Researcher: The target is a phosphoesterase from the Patescibacteria group, possibly a single domain of it, and the binder is a 79-residue minibinder.

Target sequence: MKIAIVSDTHDNIPNFKKVIDFLNKEKVDLMLHCGDICNQETIDEAVKSFKGEIKFVRGNGDYDLHNIPEKMEIELDNKKIAFIHYPDKARELAESKNSSRVSGQEYDLVFYGHTHRPWEEKVGNPSTGSGQVCRLVNPGELAGQRYKPCFALYDTKTDKLELKILEKI

Starting binder: GIITVTVDADTDDPYDLAAAALVKAGLAEPGDDPFMWVHGDPSDPDEPAEVNVDDDDVEYLVDVYDGDPADVEIRRLNQ

Here is the predicted structure of the unmutated complex.
């Protein structure tokens, strides 16, 4: 299954619609939004326009938007995924241990936002022979306030993570 | 080929160090805004932070090593 991960839209409805149209054409069924949507109109447009399911977490700019949780987690194709807006909290999740899991890590992936910077970090020690890490990933920003707008696609079957630059879709 | 430069900057952020290295190597101008994606574990001093760079379809892999000044290796990926 392919999952889209987006963040930090900051009211940029045109950019969000461009991504949604692309994801609809590619028949992506699930989108995770890591927060800072900043406007209820932007949420309403996304829910109306996206043919799949979209899940939001709350960023600092979203405190007035009710019914948006601070953190979410999902489990798909034996991948345990968390997403949250804040980098420090995302790192705490990525560092979480679970001795009941072969990896020893609570999550396979943690997605976050806030810094607007495309970033991937491997948390854990792959050199211990188990090869188990948590991938701590920021998909960048849709707003284009600081960096070129981009988002992530993750394939649960291949474990492949790809960043898509908006101007190239 | 590999281009090696050293960067003396007020930051240890691999994003900023990679940008400065490209300018110092003559591969970018100050004020350019290439797309960058940082990979790696900066808490491991023996492993570089890897930065994928896309500058108008010119692609680089930039390895940023801890240091003061920082050592940076630049490889062009698409020639």
């Amino acid at each position: 299954m392919k999952i889209a991960i987006v963040s930090d839209t900051h009211d940029n409805i045109p950019n969000f619609k461009k991504v949604i149209d692309f994801l609809n054409k590619e028949k992506v069924d699930l989108m995770l939004h890591c927060g800072d949507i900043c406007n209820q109109e932007t949420i309403d447009e996304a829910v109306k326009s996206f043919k799949g399911e979209i899940k939001f977490v709350r960023g600092n700019g979203d405190y007035d938007l009710h019914n948006i949780p601070e953190k979410m987690e999902i489990e798909l194709d034996n991948k345990k995924i968390a997403f949250i807006h804040y980098p420090d909290k995302a790192r705490e999740l990525a560092e979480s241990k679970n001795s009941s899991r072969v990896s020893g890590q609570e999550y396979d992936l943690v997605f976050y936002g806030h810094t607007h910077r495309p970033w991937e970090e491997k948390v854990g020690n792959p050199s211990t022979g188990s090869g188990q890490v948590c991938r701590l990933v920021n998909p960048g920003e849709l707003a284009g306030q600081r960096y070129k707008p981009c988002f992530a696609l993750y394939d649960t079957k291949t474990d492949k993570l790809e960043l898509k630059i908006l101007e190239k879709i | 080929g590999i281009i090696t430069v050293t960067v003396d900057a007020d930051t240890d952020d691999p994003y900023d160090l990679a940008a400065a290295a490209l300018v110092k190597a003559g591969l970018a101008e100050p004020g350019d805004d290439p797309f960058m994606w940082v990979h790696g574990d900066p808490s491991d001093p023996d492993e570089p932070a890897e930065v994928n760079v896309d500058d108008d379809d010119v692609e680089y892999l930039v390895d940023v090593y801890d240091g003061d000044p920082a050592d940076v290796e630049i490889r062009r990926l698409n020639q």

What is the site like?

Modeller: Binder strand 2 pairs with the target strand around W119 and E120, beside a nonpolar patch including L163 and I165. The target's R117 and K168 offer positive charges. Every residue we discuss numbered above 79 is the target's, and the rest are the binder's. All structures and outcomes here are computed, not measured, and real binding may differ.

Researcher: Take P to K at position 14 and Y to R at position 15. In helix 1, P14 rests on target W119 and Y15 on R117. How does this candidate compare with the start?

Modeller: It is predicted to bind more weakly, with no reliable placement on the target. Added positive charges near R117 may be repelled. The start remains the incumbent, the best design so far and the base for the next candidate.

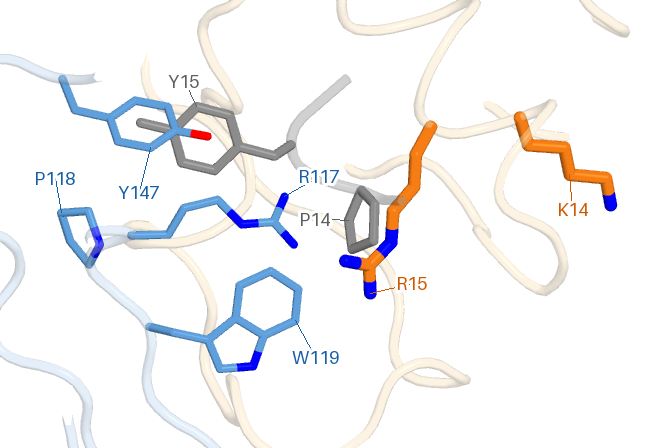
P to K at position 14 and Y to R at position 15 are overlaid on the earlier pose, with old side chains gray, new ones orange, and target R117, W119 and Y147 blue. In every panel, a dashed line is a polar contact in that particular model; a bond that most other predictions lack is treated as absent in the text.

Researcher: G40 in strand 2 makes a backbone hydrogen bond with target E120, while loop residue D68 has no lasting contact. Would G to V at position 40 with D to A at position 68 hold more firmly?

Modeller: Yes, far more firmly in the prediction, and both mutations carry forward. V40 lies against W119 and E121, its backbone bonds with E120 and K122, and binder D41 now leans on K122. Valine suits strands and probably steadies the pairing, though neither mutation is tested alone.

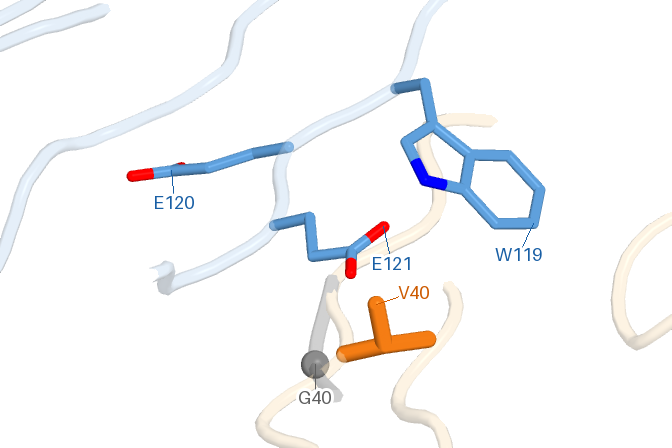
G to V at position 40 is shown with target W119, E120 and E121.

Researcher: Y15 now touches target R117 and Y147. With Y to F at position 15, how would the binder fare?

Modeller: Likely better, making this the incumbent. F15 keeps those contacts and adds P118 and W119. Losing the hydroxyl may let the ring settle closer against nonpolar surface.

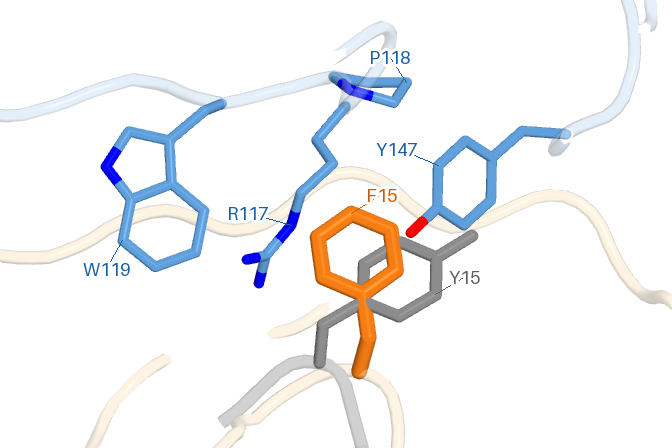
Y to F at position 15 is shown with target R117, P118, W119 and Y147.

Researcher: Loop residue D41 forms a salt bridge with target K122. D54 in strand 3 forms one with K168 and touches I165. Should D to E at position 41 with D to A at position 54 keep, gain or lose binding?

Modeller: It is likely to lose a great deal, and no dependable pose emerges. Alanine cannot pair with lysine, and glutamate may be too long despite keeping the charge.

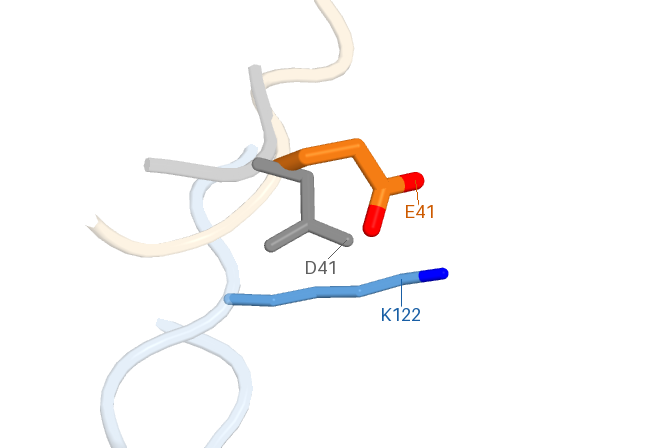
D to E at position 41 appears beside target K122.

Researcher: In a loop, D33 grazes target R146 and K148, and P34 grazes K148. Does D to A at position 33 with P to L at position 34 hurt binding?

Modeller: No, it is predicted to help, and both stay. A33 and L34 still only brush the target. Elsewhere, binder D16 gains a salt bridge with R117, and H39 loses its hydrogen bond to E120. The local contacts don't explain the gain.

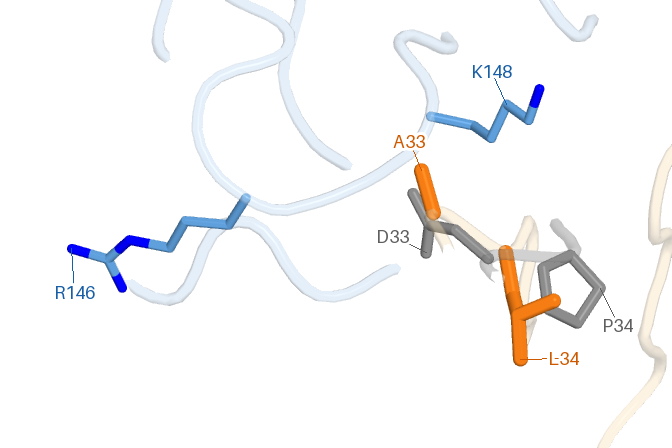
D to A at position 33 and P to L at position 34 appear with target R146 and K148.

Researcher: Neither N52 in strand 3 nor D71 in strand 5 touches the target consistently. Is N to E at position 52 with D to R at position 71 an upgrade?

Modeller: Yes, a predicted upgrade, and the new incumbent. Neither new residue makes lasting contact, though binder W37 now also rests on target E120. Any effect is presumably indirect.

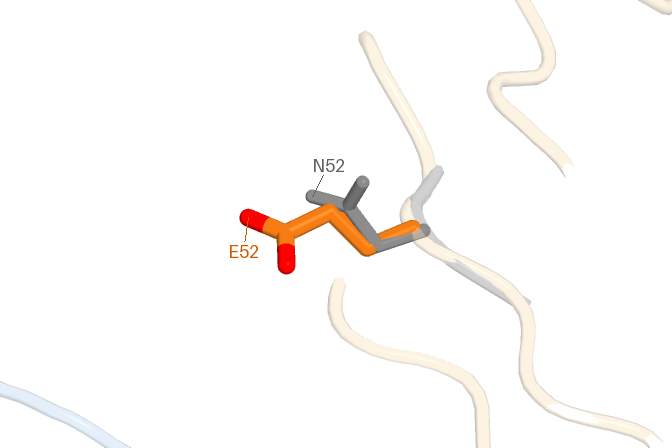
N to E at position 52 is shown, with no target residue near enough to draw.

Researcher: In strand 2, F35 sits against target K148, C150, L163 and I165, while W37 spans P118 to E120 and L161 to L163. Describe binding with F to W at position 35 and W to L at position 37.

Modeller: It is modelled as weaker than the incumbent's. W35 keeps the same partners, but L37 reaches only P118, W119 and L163. Leucine probably underfills the space that tryptophan covers.

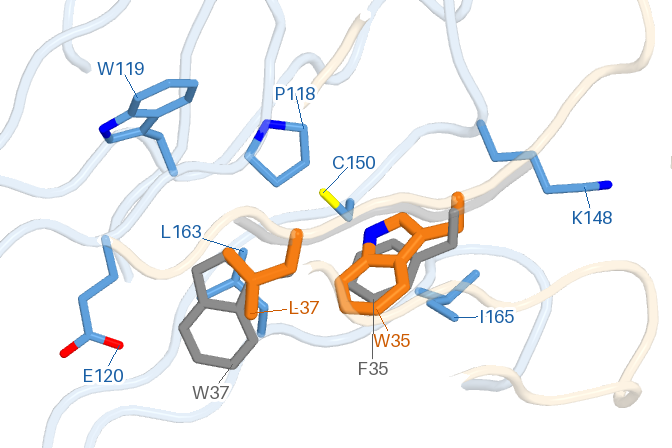
F to W at position 35 and W to L at position 37 are shown with target P118, W119, L163 and I165.

Researcher: Next to W37, V38 touches target W119 and makes backbone hydrogen bonds with P118 and E120. Would W to F at position 37 with V to S at position 38 grip more firmly?

Modeller: No, the computed grip is far weaker, with no trustworthy pose. The smaller ring may cover less surface, and serine favors strands less than valine does.

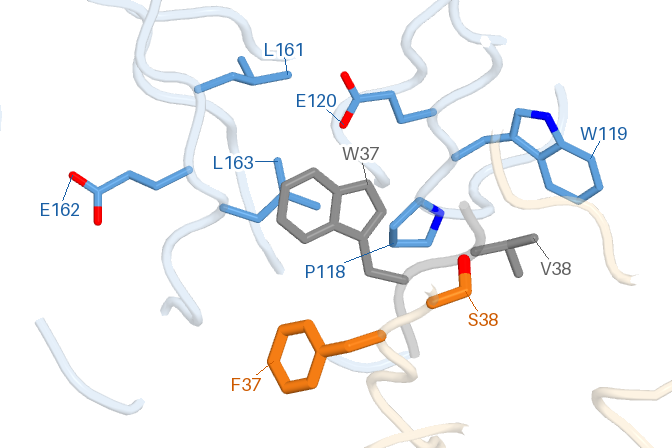
W to F at position 37 and V to S at position 38 are overlaid on the earlier pose near target P118, W119 and L163.

Researcher: On that strand, H39 skims target E120, and V40 lies against W119 and E121. How would H to R at position 39 with V to K at position 40 fare?

Modeller: Likely far worse, and the placement becomes uncertain. The target's glutamates might seem to invite positive charges, but valine's compact packing may matter more.

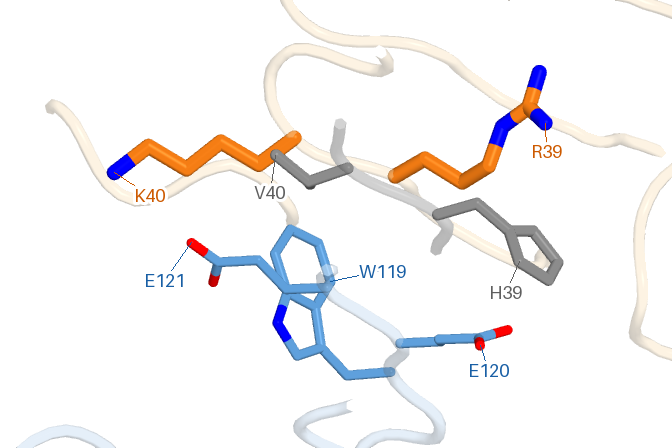
H to R at position 39 and V to K at position 40 appear with target W119, E120 and E121.

Researcher: L34 brushes target K148, and V38 rests on W119 within the strand pairing. What happens to binding with L to V at position 34 and V to A at position 38?

Modeller: A large loss is expected. Both new residues keep the same partners, but binder D16 loses R117, F35 loses K148, and W37 loses E120. The smaller side chains may let the interface shift.

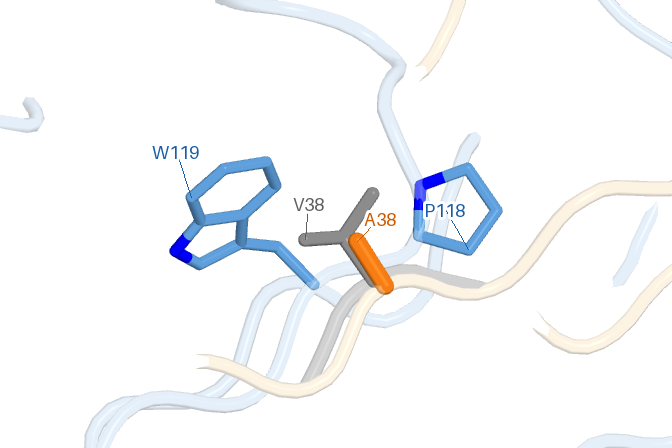
V to A at position 38 is shown with target P118 and W119.

Researcher: W37 covers the nonpolar patch, and loop residue P42 just reaches target E121 and K122. Does W to R at position 37 with P to R at position 42 hurt?

Modeller: Yes, predicted binding suffers badly. R37 retains only P118 and L163. R42 gains a salt bridge with E121 and a backbone bond with K122, but sits near target R91, and binder D41 loses its salt bridge. The new bonds apparently cannot offset the losses.

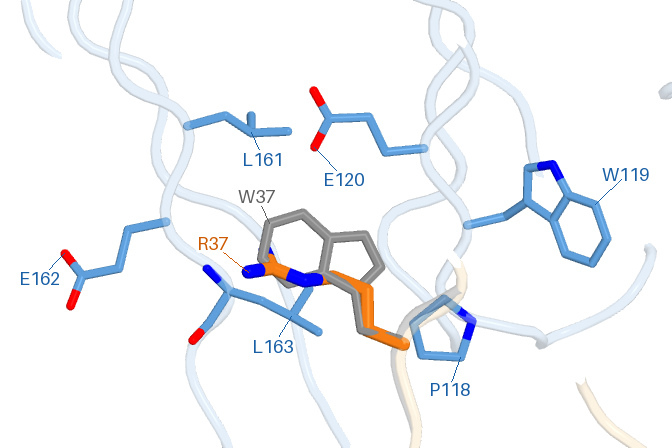
W to R at position 37 is shown with target P118 to E120 and L161 to L163.

Researcher: In helix 1, F15 contacts target R117, P118 and Y147, and D16 pairs with R117. Is F to V at position 15 with D to A at position 16 an upgrade?

Modeller: No, a steep predicted downgrade. V15 touches only R117, and A16 has no stable partner. Losing both ring and charge probably loosens the helix's hold.

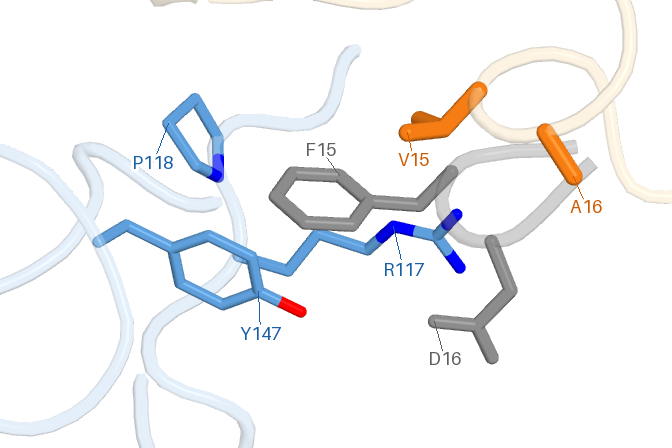
F to V at position 15 and D to A at position 16 appear with target R117, P118 and Y147.

Researcher: With F15 against those same residues and V38 against target W119, how does F to A at position 15 with V to I at position 38 compare?

Modeller: It is expected to bind more weakly. A15 hardly reaches R117, and I38 keeps W119 and E120 but loses the backbone bond with P118. Binder P14 and D16 lose their contacts too. Despite gains elsewhere, including binder E59 pairing with K168, this suggests the ring helps seat the helix.

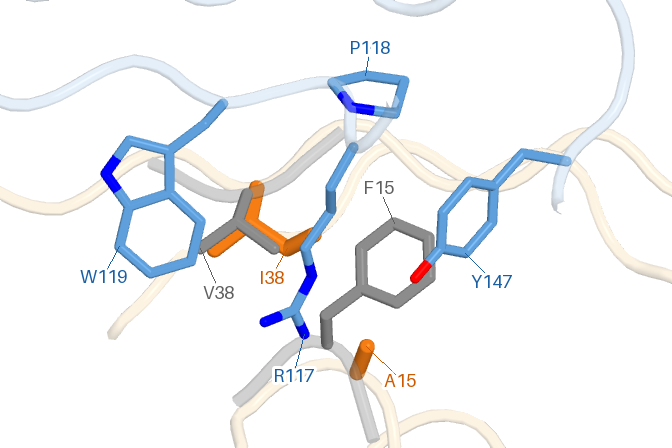
F to A at position 15 and V to I at position 38 appear with target R117, P118, W119 and Y147.

Researcher: M36 in strand 2 grazes target P118, and D41 pairs with K122. Would M to V at position 36 with D to Q at position 41 hold more firmly?

Modeller: No, far less firmly by prediction, with no settled pose. Neutral glutamine cannot form the salt bridge, though either mutation could contribute.

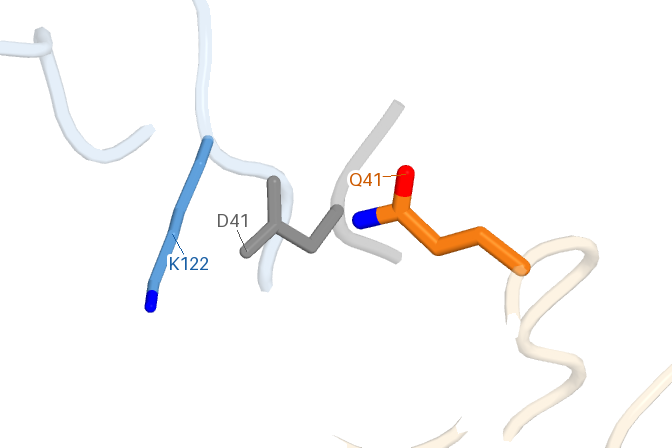
D to Q at position 41 is overlaid on the earlier pose beside target K122.

Researcher: D16 pairs with target R117, while D54 pairs with K168 and touches I165. How would D to E at position 16 with D to F at position 54 do?

Modeller: Likely far worse. E16 loses R117, and F54 keeps only I165. Binder D41 and D57 also lose their salt bridges. Both the charge and the reach of these aspartates may matter.

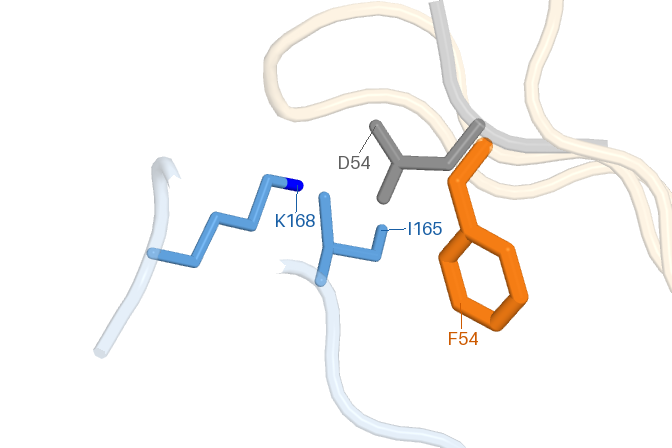
D to F at position 54 is shown with target I165 and K168.

Researcher: V38 and V40 both rest on target W119 and bond with the target's backbone. Should V to S at position 38 with V to I at position 40 keep, gain or lose binding?

Modeller: It is likely to lose heavily, and no pose is convincing. Serine may weaken the strand, or isoleucine may crowd the pairing.

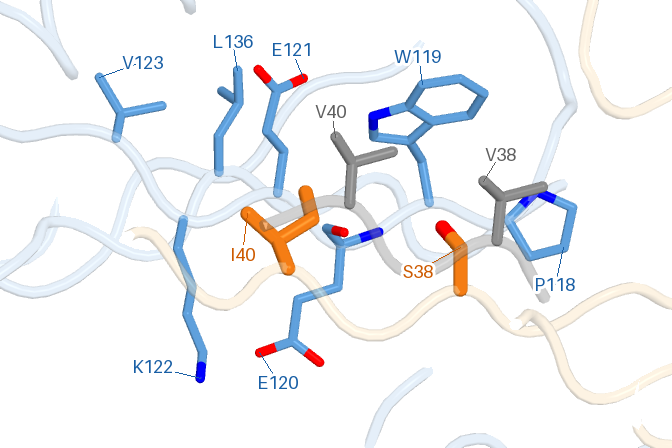
V to S at position 38 and V to I at position 40 are overlaid on the earlier pose along target P118 to V123.

Researcher: Loop residue D57 forms a salt bridge with target K168. Does D to L at position 57 hurt?

Modeller: Yes, computed binding falls sharply, leaving no reliable pose. This mutation stands alone, and the likely cause is replacing the lysine's acidic partner with a nonpolar group.

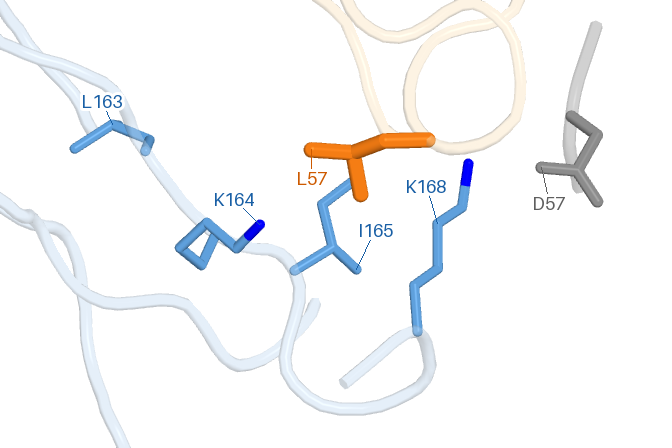
D to L at position 57 is overlaid on the earlier pose near target L163, I165 and K168.

Researcher: D41 both leans on target K122 and pairs with its charge. Is D to A at position 41 an upgrade?

Modeller: No, a large predicted downgrade, with the placement unresolved. Candidates carrying glutamate or glutamine here also fare badly, albeit with second mutations, so K122 seems to suit a short acidic partner.

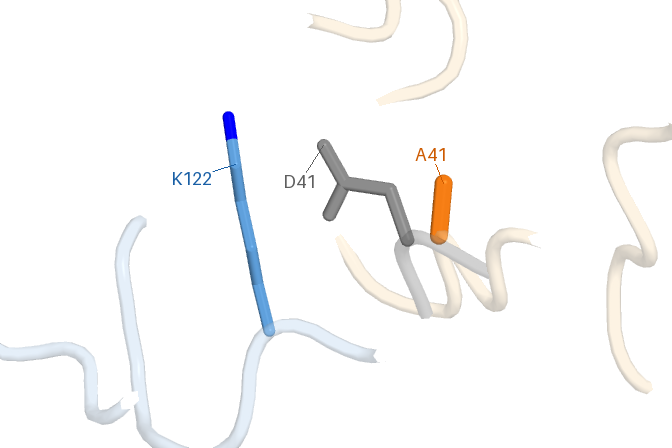
D to A at position 41 appears beside target K122.

Researcher: Which design comes out best overall?

Modeller: The incumbent carrying F15, A33, L34, V40, E52, A68 and R71. It is predicted to bind far better than the start, with a confidently modelled interface.

Final binder: GIITVTVDADTDDPFDLAAAALVKAGLAEPGDALFMWVHVDPSDPDEPAEVEVDDDDVEYLVDVYDGAPARVEIRRLNQ

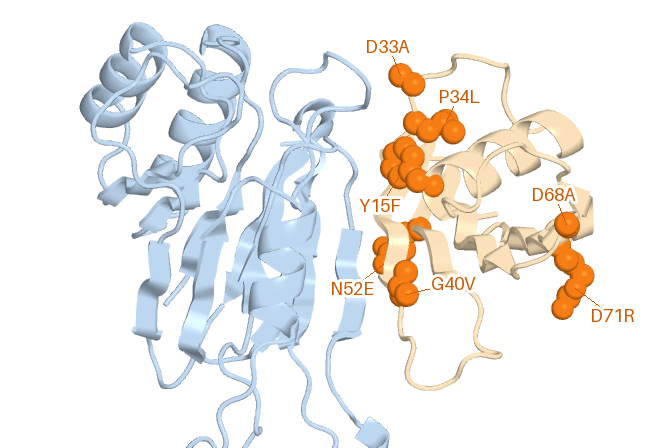
The whole final complex shows the target in pale blue and the binder in pale orange, with side chains that differ from the start as orange spheres.

Researcher: What does this target want from a binder?

Modeller: The predictions favor a binder strand paired along target P118 to K122, with compact valines at positions 38 and 40 against W119. They favor aromatic rings beside it: W37 spanning P118 and L163, F35 on C150 and I165, and phenylalanine over tyrosine at position 15, near R117 and Y147. Around that core they favor aspartates, with D13 and D16 facing target R117, D41 facing K122, and D54 and D57 facing K168.

They disfavor shrinking the rings at positions 15 and 37, replacing either valine, adding positive charges along this face, and neutralizing or lengthening the aspartates tested there. The evidence is cleanest at positions 15, 41 and 57, where mutations stand alone. The rest is inferred from paired mutations and modelled contacts.